User: The target is a bacterial isoquinoline 1-oxidoreductase subunit.

Target sequence: MRTKTFFAFFALLFASSYVIADGRSEGRDDPKRSAELFLETAKVYRHPRCINCHPAGSKPTQGMDMHPHVMNVVRGPKDHGAVAMQCTACHGVKNNEASGVPGAPKWAVAPLSMGWQGLNDRELCEAIKDKKKNHGMSLEQLVEHNAKDELVGWAWKPGAGREPAPGTQESFGKLVAEWVATGAHCPN

Starting minibinder sequence: QLSEEEQQNIRIKIAFQIFLMMPLEELEKLLKEFRKAKINTSLAQVLKYSVSIKYLQEEAEKNQ

The predicted pose of the binder on its target:
Amino acid sequence: MRTKTFFAFFALLFASSYVIADGRSEGRDDPKRSAELFLETAKVYRHPRCINCHPAGSKPTQGMDMHPHVMNVVRGPKDHGAVAMQCTACHGVKNNEASGVPGAPKWAVAPLSMGWQGLNDRELCEAIKDKKKNHGMSLEQLVEHNAKDELVGWAWKPGAGREPAPGTQESFGKLVAEWVATGAHCPN
Amino acid sequence: QLSEEEQQNIRIKIAFQIFLMMPLEELEKLLKEFRKAKINTSLAQVLKYSVSIKYLQEEAEKNQ
Repeated sequence: MRTKTFFAFFALLFASSYVIADGRSEGRDDPKRSAELFLETAKVYRHPRCINCHPAGSKPTQGMDMHPHVMNVVRGPKDHGAVAMQCTACHGVKNNEASGVPGAPKWAVAPLSMGWQGLNDRELCEAIKDKKKNHGMSLEQLVEHNAKDELVGWAWKPGAGREPAPGTQESFGKLVAEWVATGAHCPN
Repeated sequence: QLSEEEQQNIRIKIAFQIFLMMPLEELEKLLKEFRKAKINTSLAQVLKYSVSIKYLQEEAEKNQ
């Protein structure tokens, strides 16, 4: 017991160092590279194919000029349109070649908390990470959602001569994964 | 004292009522004529969406 007095003192110091060491980053943390990767992903997030469903207000937009959706369509209480006019009343699970009306599974407007229109790079990045503003998704769920979701994927196959989002869904998903793998850091 | 937006909502509703009473085949023919003539008005937009609505309603009825 008498020779253990110095070990008790060291144990207290280890507890303090233990707390400090717990503050280290995970994985391949690289804040500068991560922020640069986010800026590459933002070229997709800010594209009209994405922003049109992520408006700042109660009305989705359309076209490359992001004008208000025709027919005075509104977000509605569950982001699927007004009770009397749901989004899926006009938008099927695939593009309609006869009408030229676009479609994909689960066609809807993003929740108001996911309004990306008008956000700067830092605000957009923080909103995408914030579970209160991203439909409760973890970073790993964000990667899977962006890489694989069919509604997200519509942005690269919009039909009717519409300009697709940059790159491919696969390349976008890889950029999001690399952003997460480097610590999901936001630009200033 | 209706705003321009409120007036446009009424016009949209009326145009929908008229188009949705038409058979899908007739709406498709009319849409083809609008595109051939390069008519790109609000009425043409209502017609486009009316074709989509009728198409989806008929699909839903077949799957009932």

Reply: Every structure described here, and every gain, loss or lack of change, is computed rather than measured.

User: What does S52I, in the binder's third helix, do?

Reply: The modelled interface deteriorates sharply. Binder Ser52 hydrogen-bonds to the backbone of target Cys90 and rests against target Val101, whereas the isoleucine design has no reliable placement. Isoleucine lacks the hydroxyl for that bond, and its branched bulk may fit poorly. The starting design stays.

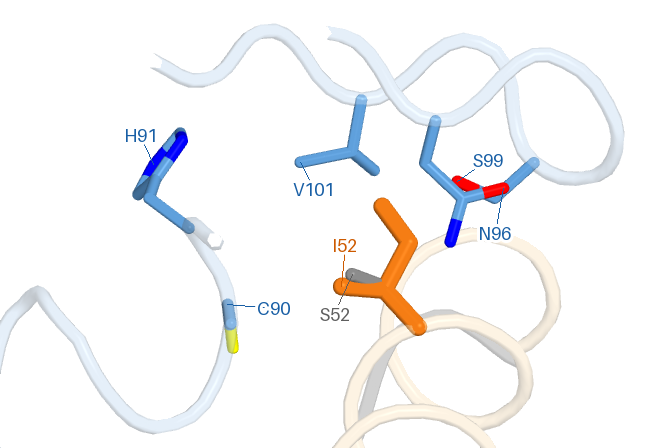
S52I is overlaid on the earlier pose, with the old side chain gray, the new one orange and target residues, including Cys90 and Val101, blue. Here and below, any dashes link polar atoms that lie close in one sampled model; the text counts only contacts that most of the models share.

User: How about V46L, on the same helix?

Reply: This design is a poorer predicted binder, so valine stays. Binder Val46 packs against target Met71, and with leucine the pose becomes uncertain. Both side chains are hydrophobic, which suggests that size or shape matters here.

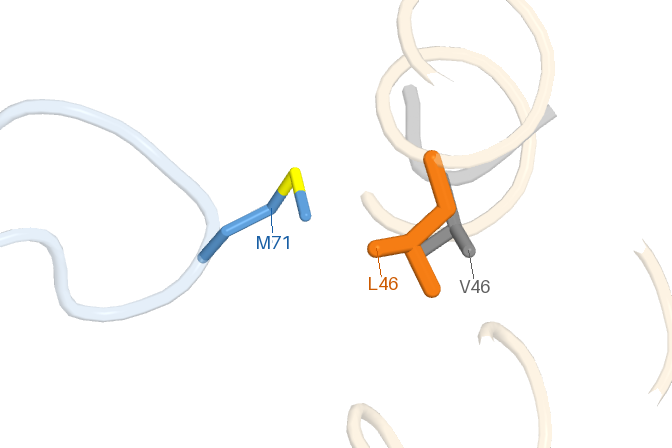
V46L is shown beside target Met71.

User: And L56F, farther along that helix?

Reply: It is expected to reduce affinity. Binder Leu56 lies against target Cys90, His91 and Gly92, and no dependable pose emerges with phenylalanine. A rigid aromatic ring may follow this surface less well than leucine, which is retained.

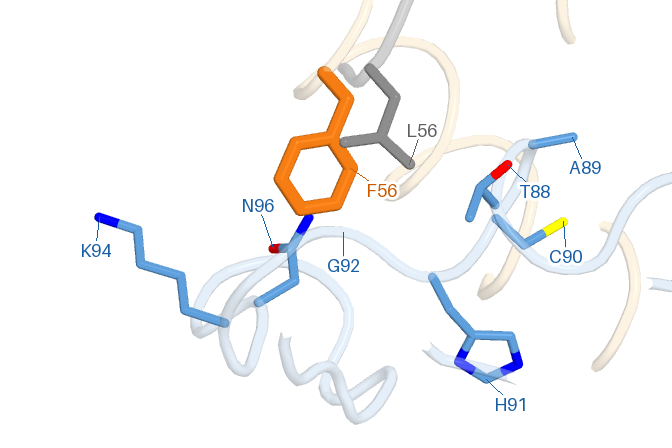
L56F appears with target residues including Cys90, His91 and Gly92.

User: What happens with Q45E in the third helix?

Reply: The modelled interface improves, making this the best design so far. Glutamate keeps glutamine's contact with target Val70, and binder Tyr49 gains one with target His91. The mutation adds negative charge with little change in shape, though these contacts do not show why that helps.

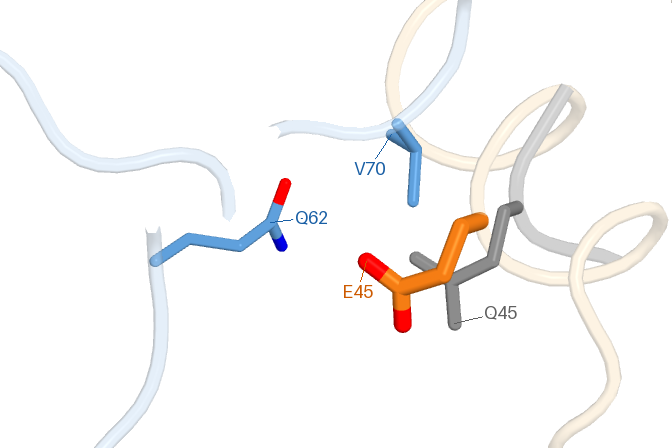
Q45E is drawn with target Gln62 and Val70.

User: With Glu45 in place, what does nearby K48A do?

Reply: It is predicted to boost binding and is carried forward. Lysine and alanine both only graze target Ser99 and Val101. Elsewhere, binder Glu45 now packs against and hydrogen-bonds to target His67, and binder Val46 reaches target Val70, while binder Tyr49 loses target His91. Trimming a long, little-used side chain may let the helix settle differently.

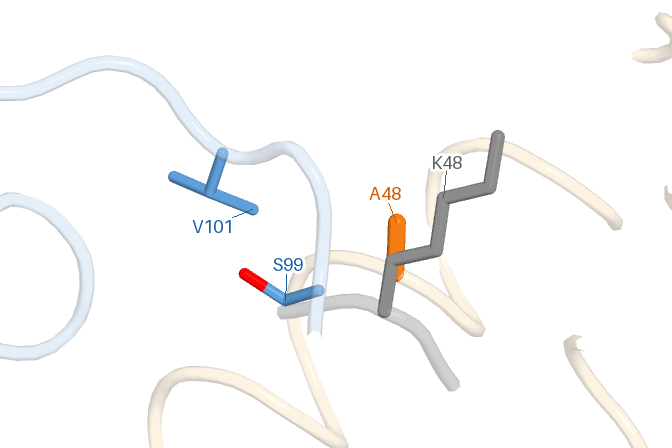
K48A is shown near target Ser99 and Val101.

User: What about R35F, in the second helix?

Reply: The predicted effect is negative. Binder Arg35 hydrogen-bonds to the backbone of target Ala98 and Ser99, while phenylalanine finds no lasting contact. Binder Glu45 also stops packing against target His67. The target loop probably favors arginine's hydrogen-bond donors, which a phenyl ring lacks, and Arg35 stays.

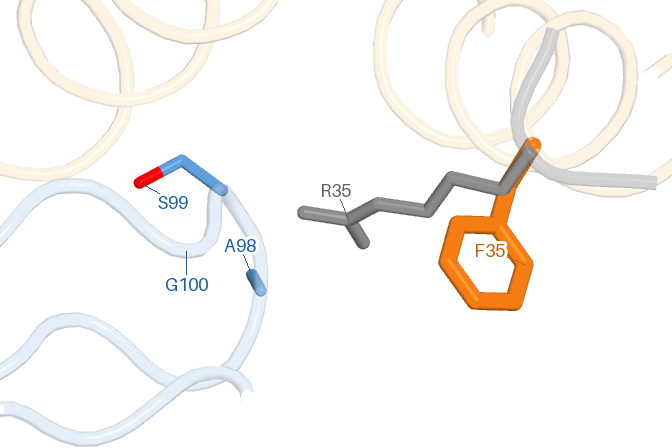
R35F appears alongside target Ala98, Ser99 and Gly100.

User: Back in the third helix, how does S52Q fare?

Reply: It is predicted to diminish binding, so serine remains. Glutamine preserves the bond to the backbone of target Cys90 and the packing against Cys90 and Val101, and adds packing and hydrogen bonds with target Asn96 and Ser99. Binder Glu45 and Tyr49 pick up target Gln62 and His91, respectively, but binder Leu56 loses target Gly92. The added contacts do not explain the result; accommodating a larger residue may cost more than they return.

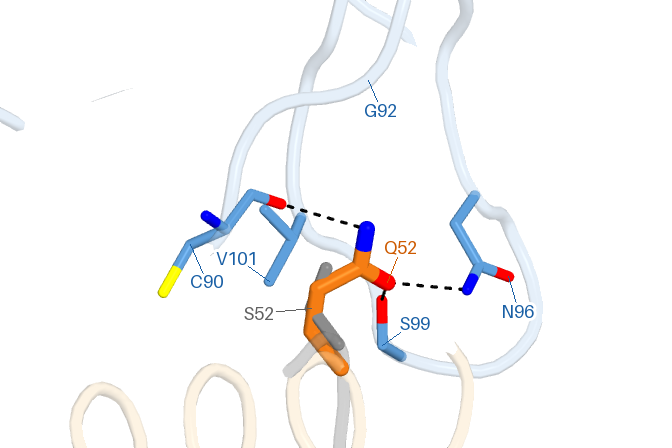
S52Q is drawn with target Cys90, Gly92, Asn96, Ser99 and Val101.

User: What comes of L31I in the second helix?

Reply: The predicted effect is neutral, and Leu31 stays in the binder. Either isomer touches target Ser99, so the branch position seems unimportant. Binder Ile12 gains contact with target Met71, and binder Tyr49 with target His91, without a clear benefit.

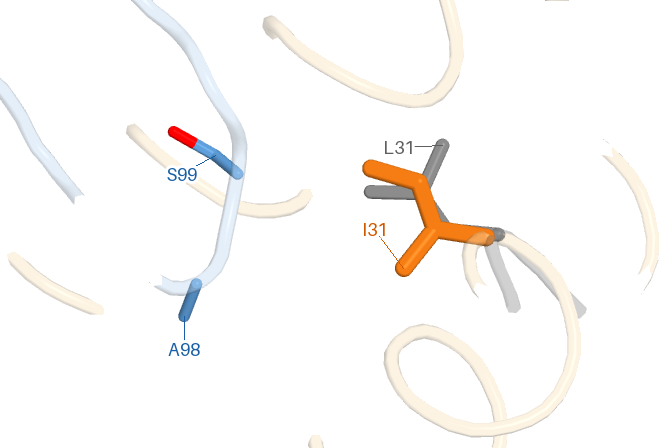
L31I is shown next to target Ala98 and Ser99.

User: And I53K, in the third helix?

Reply: This is a better predicted binder and becomes the best design so far. Lysine packs against target Cys90 as isoleucine does, while binder Ile12 meets target Met71 and binder Tyr49 meets target His91. Those same gains accompany the neutral L31I, so they are an incomplete explanation. A long, flexible, unbranched side chain may suit this helical position better.

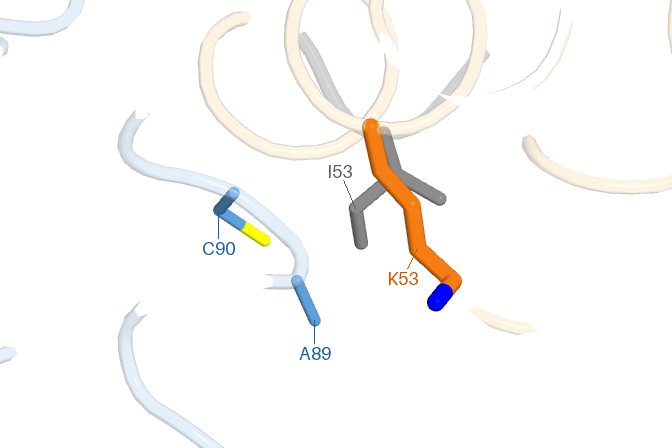
I53K appears with target Ala89 and Cys90.

User: What does V51S do, two residues away?

Reply: It is expected to reduce affinity greatly. Binder Val51 sits against target Ser99, and the serine design cannot be placed with confidence. Serine is smaller and polar, so it may remove nonpolar packing that supports the interface or the binder's own fold. Valine is kept.

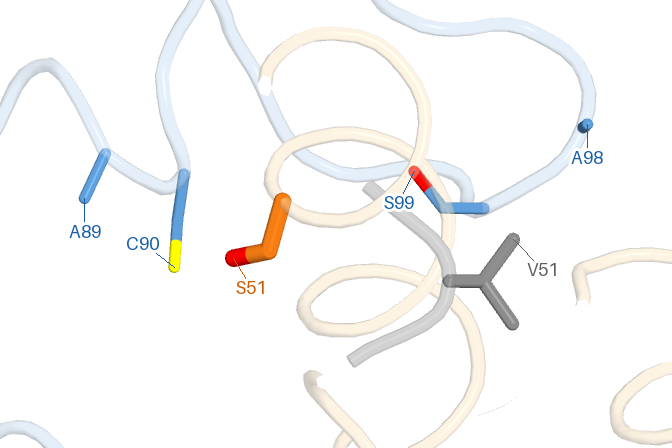
V51S is overlaid on the earlier pose, with target Ala89, Cys90, Ala98 and Ser99.

User: How does K53M compare with the best design so far?

Reply: Predicted binding is about the same, and lysine stays. Methionine maintains the contact with target Cys90 and also reaches target Met85. Since it is long and flexible but uncharged, lysine's positive charge appears dispensable.

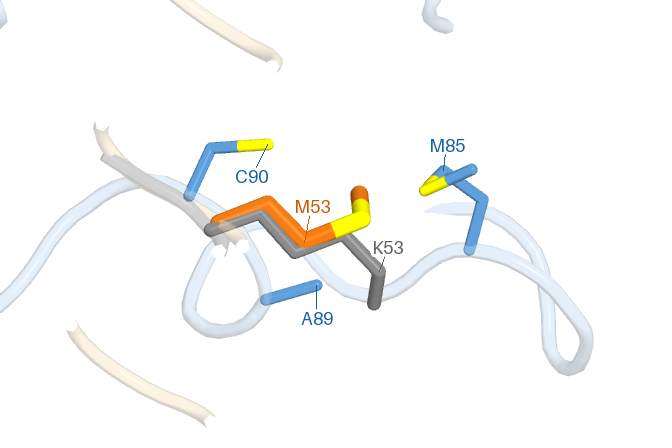
K53M is drawn beside target Met85, Ala89 and Cys90.

User: And K53E?

Reply: The predicted effect is strongly negative, so lysine again stays. Glutamate still touches target Cys90 and adds target Ala89, so lost packing is not the explanation. With lysine and methionine both tolerated, the likely problem is a negative carboxylate that is costly to shield from water against this small target helix.

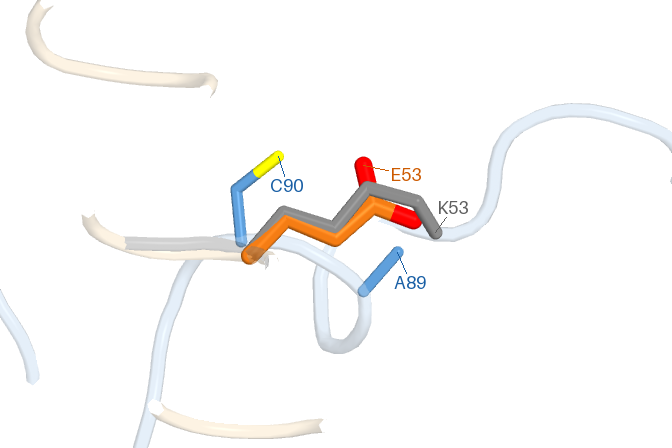
K53E is shown with target Ala89 and Cys90.

User: What is the effect of E45L, earlier in the third helix?

Reply: The modelled interface deteriorates. In the best design so far, binder Glu45 hydrogen-bonds to target Gln62 and His67 and packs against His67 and Val70. Leucine keeps only the Val70 contact. Its hydrocarbon side chain cannot make those bonds, which probably accounts for the decline, and glutamate is retained.

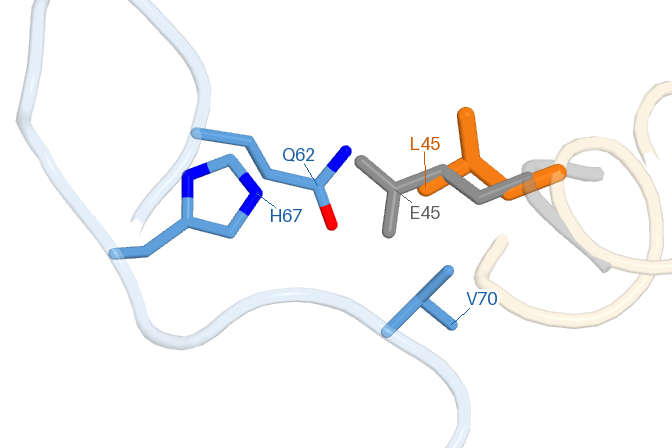
E45L appears among target Gln62, His67 and Val70.

User: What about I12E, in the first helix?

Reply: It is expected to enhance affinity and is carried forward. Binder Ile12 touches only target Met71, while glutamate lies against target Val70 and Met71 and hydrogen-bonds to the Met71 backbone. Binder Asn9, Lys13 and Phe16 also gain contacts with target Asn72, Met71 and Cys90, respectively. A polar tip that engages the loop backbone seems to draw more of this helix into the interface.

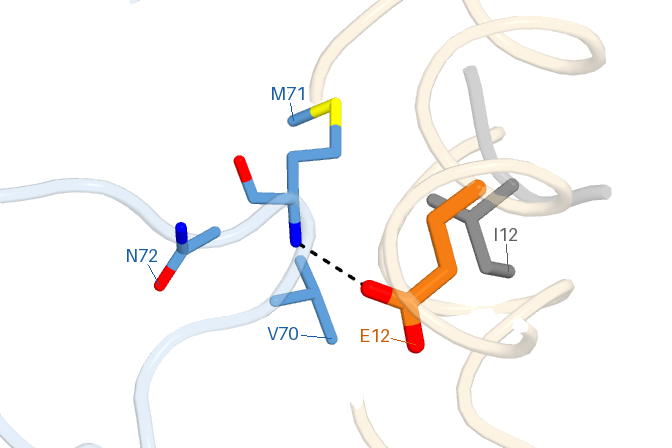
I12E is drawn with target Val70, Met71 and Asn72.

User: How does S42P, in the third helix, turn out?

Reply: The modelled interface is essentially unchanged, and serine stays. Both residues only brush target Val70. Proline often disrupts helices, but it may be tolerated this early in one.

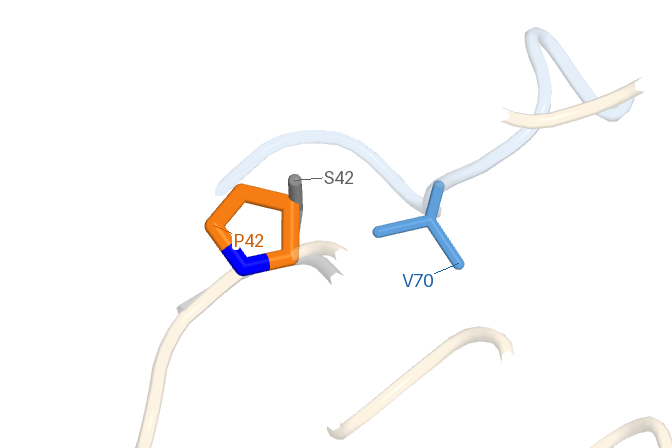
S42P is shown near target Val70.

User: What does N9E do in the first helix?

Reply: It makes a comparable predicted binder and is not adopted. Binder Asn9 already touches target Asn72, and glutamate adds a hydrogen bond to it. That bond may merely replace ones made with water.

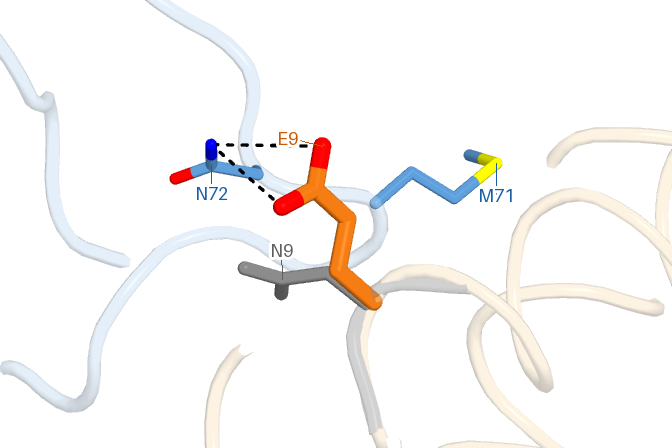
N9E appears beside target Met71 and Asn72.

User: And E12Q, one turn along?

Reply: Expected affinity holds about level, so glutamate remains. Glutamine reproduces both the packing against target Val70 and Met71 and the bond to the Met71 backbone. This suggests that the advantage over isoleucine comes from reach and hydrogen bonding, with no need for charge.

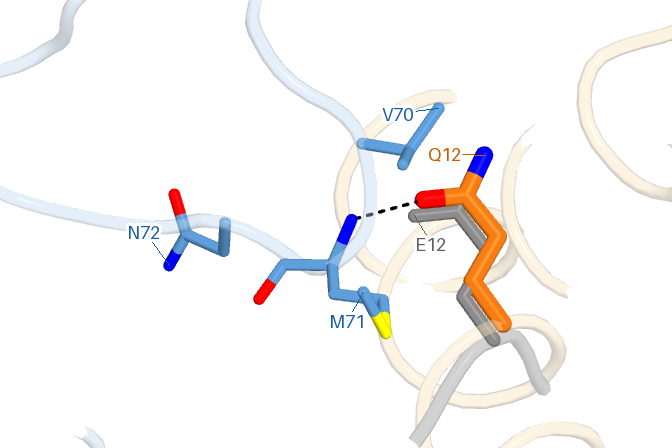
E12Q is shown with target Val70, Met71 and Asn72.

User: What happens with S52L in the third helix?

Reply: This design is a far poorer predicted binder, and serine stays. Leucine packs against target Cys90, Asn96 and Val101 but gives up serine's bond to the Cys90 backbone. Binder Tyr49 gains a hydrogen bond to target His91, yet binder Lys13 loses target Met71, and binder Phe16 loses target Met85 and Cys90. Beyond the missing bond, the extra bulk may shift the first helix away from the target.

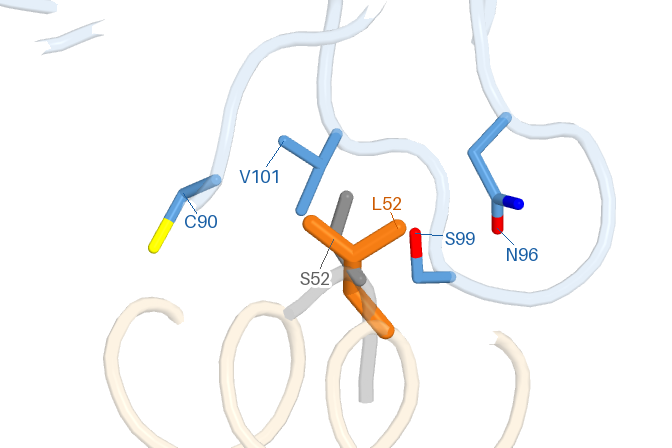
S52L is drawn with target Cys90, Asn96, Ser99 and Val101.

User: Which design is best overall?

Reply: The one carrying I12E+Q45E+K48A+I53K. It is a far better predicted binder than the starting design, and its interface is modelled with confidence.

Its sequence: QLSEEEQQNIREKIAFQIFLMMPLEELEKLLKEFRKAKINTSLAEVLAYSVSKKYLQEEAEKNQ

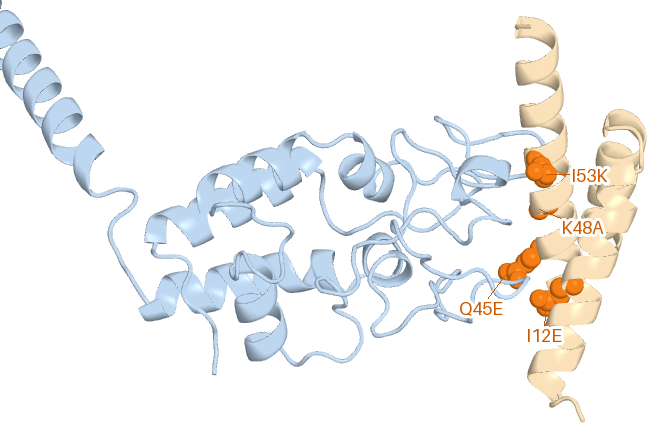
The whole final complex shows the target in pale blue and the binder in pale orange, with the side chains of I12E+Q45E+K48A+I53K as orange spheres.

User: What does this target want from a binder?

Reply: The predictions favor a third helix that spans the target loops around Val70, Met71 and Ser99 and the helical Cys90. At its center, binder Tyr49 hydrogen-bonds to target Gln62 and His69 and packs against target His69, Val70, Met71, Cys90, His91 and Val101, though no mutation tests it. Around it, the favored binder residues are a small hydrogen-bonding serine at 52, glutamate at 45 facing target Gln62 and His67, and the aliphatic Val46, Val51 and Leu56. Alanine is preferred to lysine at 48, and flexible lysine or methionine suits 53.

The other helices support the edges. The models favor glutamate or glutamine at binder position 12 to reach the backbone of target Met71, and arginine at 35 for the backbone of target Ala98 and Ser99. Binder Phe16 covers target Met71, Met85 and Cys90, and binder Glu5 forms a salt bridge with target Lys59, although neither is varied.

The predictions weigh most heavily against bulky hydrophobic residues at binder position 52, serine at 51 and glutamate at 53. They also disfavor glutamine at 52, larger side chains at 46 and 56, and nonpolar replacements at 35 and 45. Side chains that fit the available space and preserve the key hydrogen bonds tend to fare better in these models than those that simply add contacts.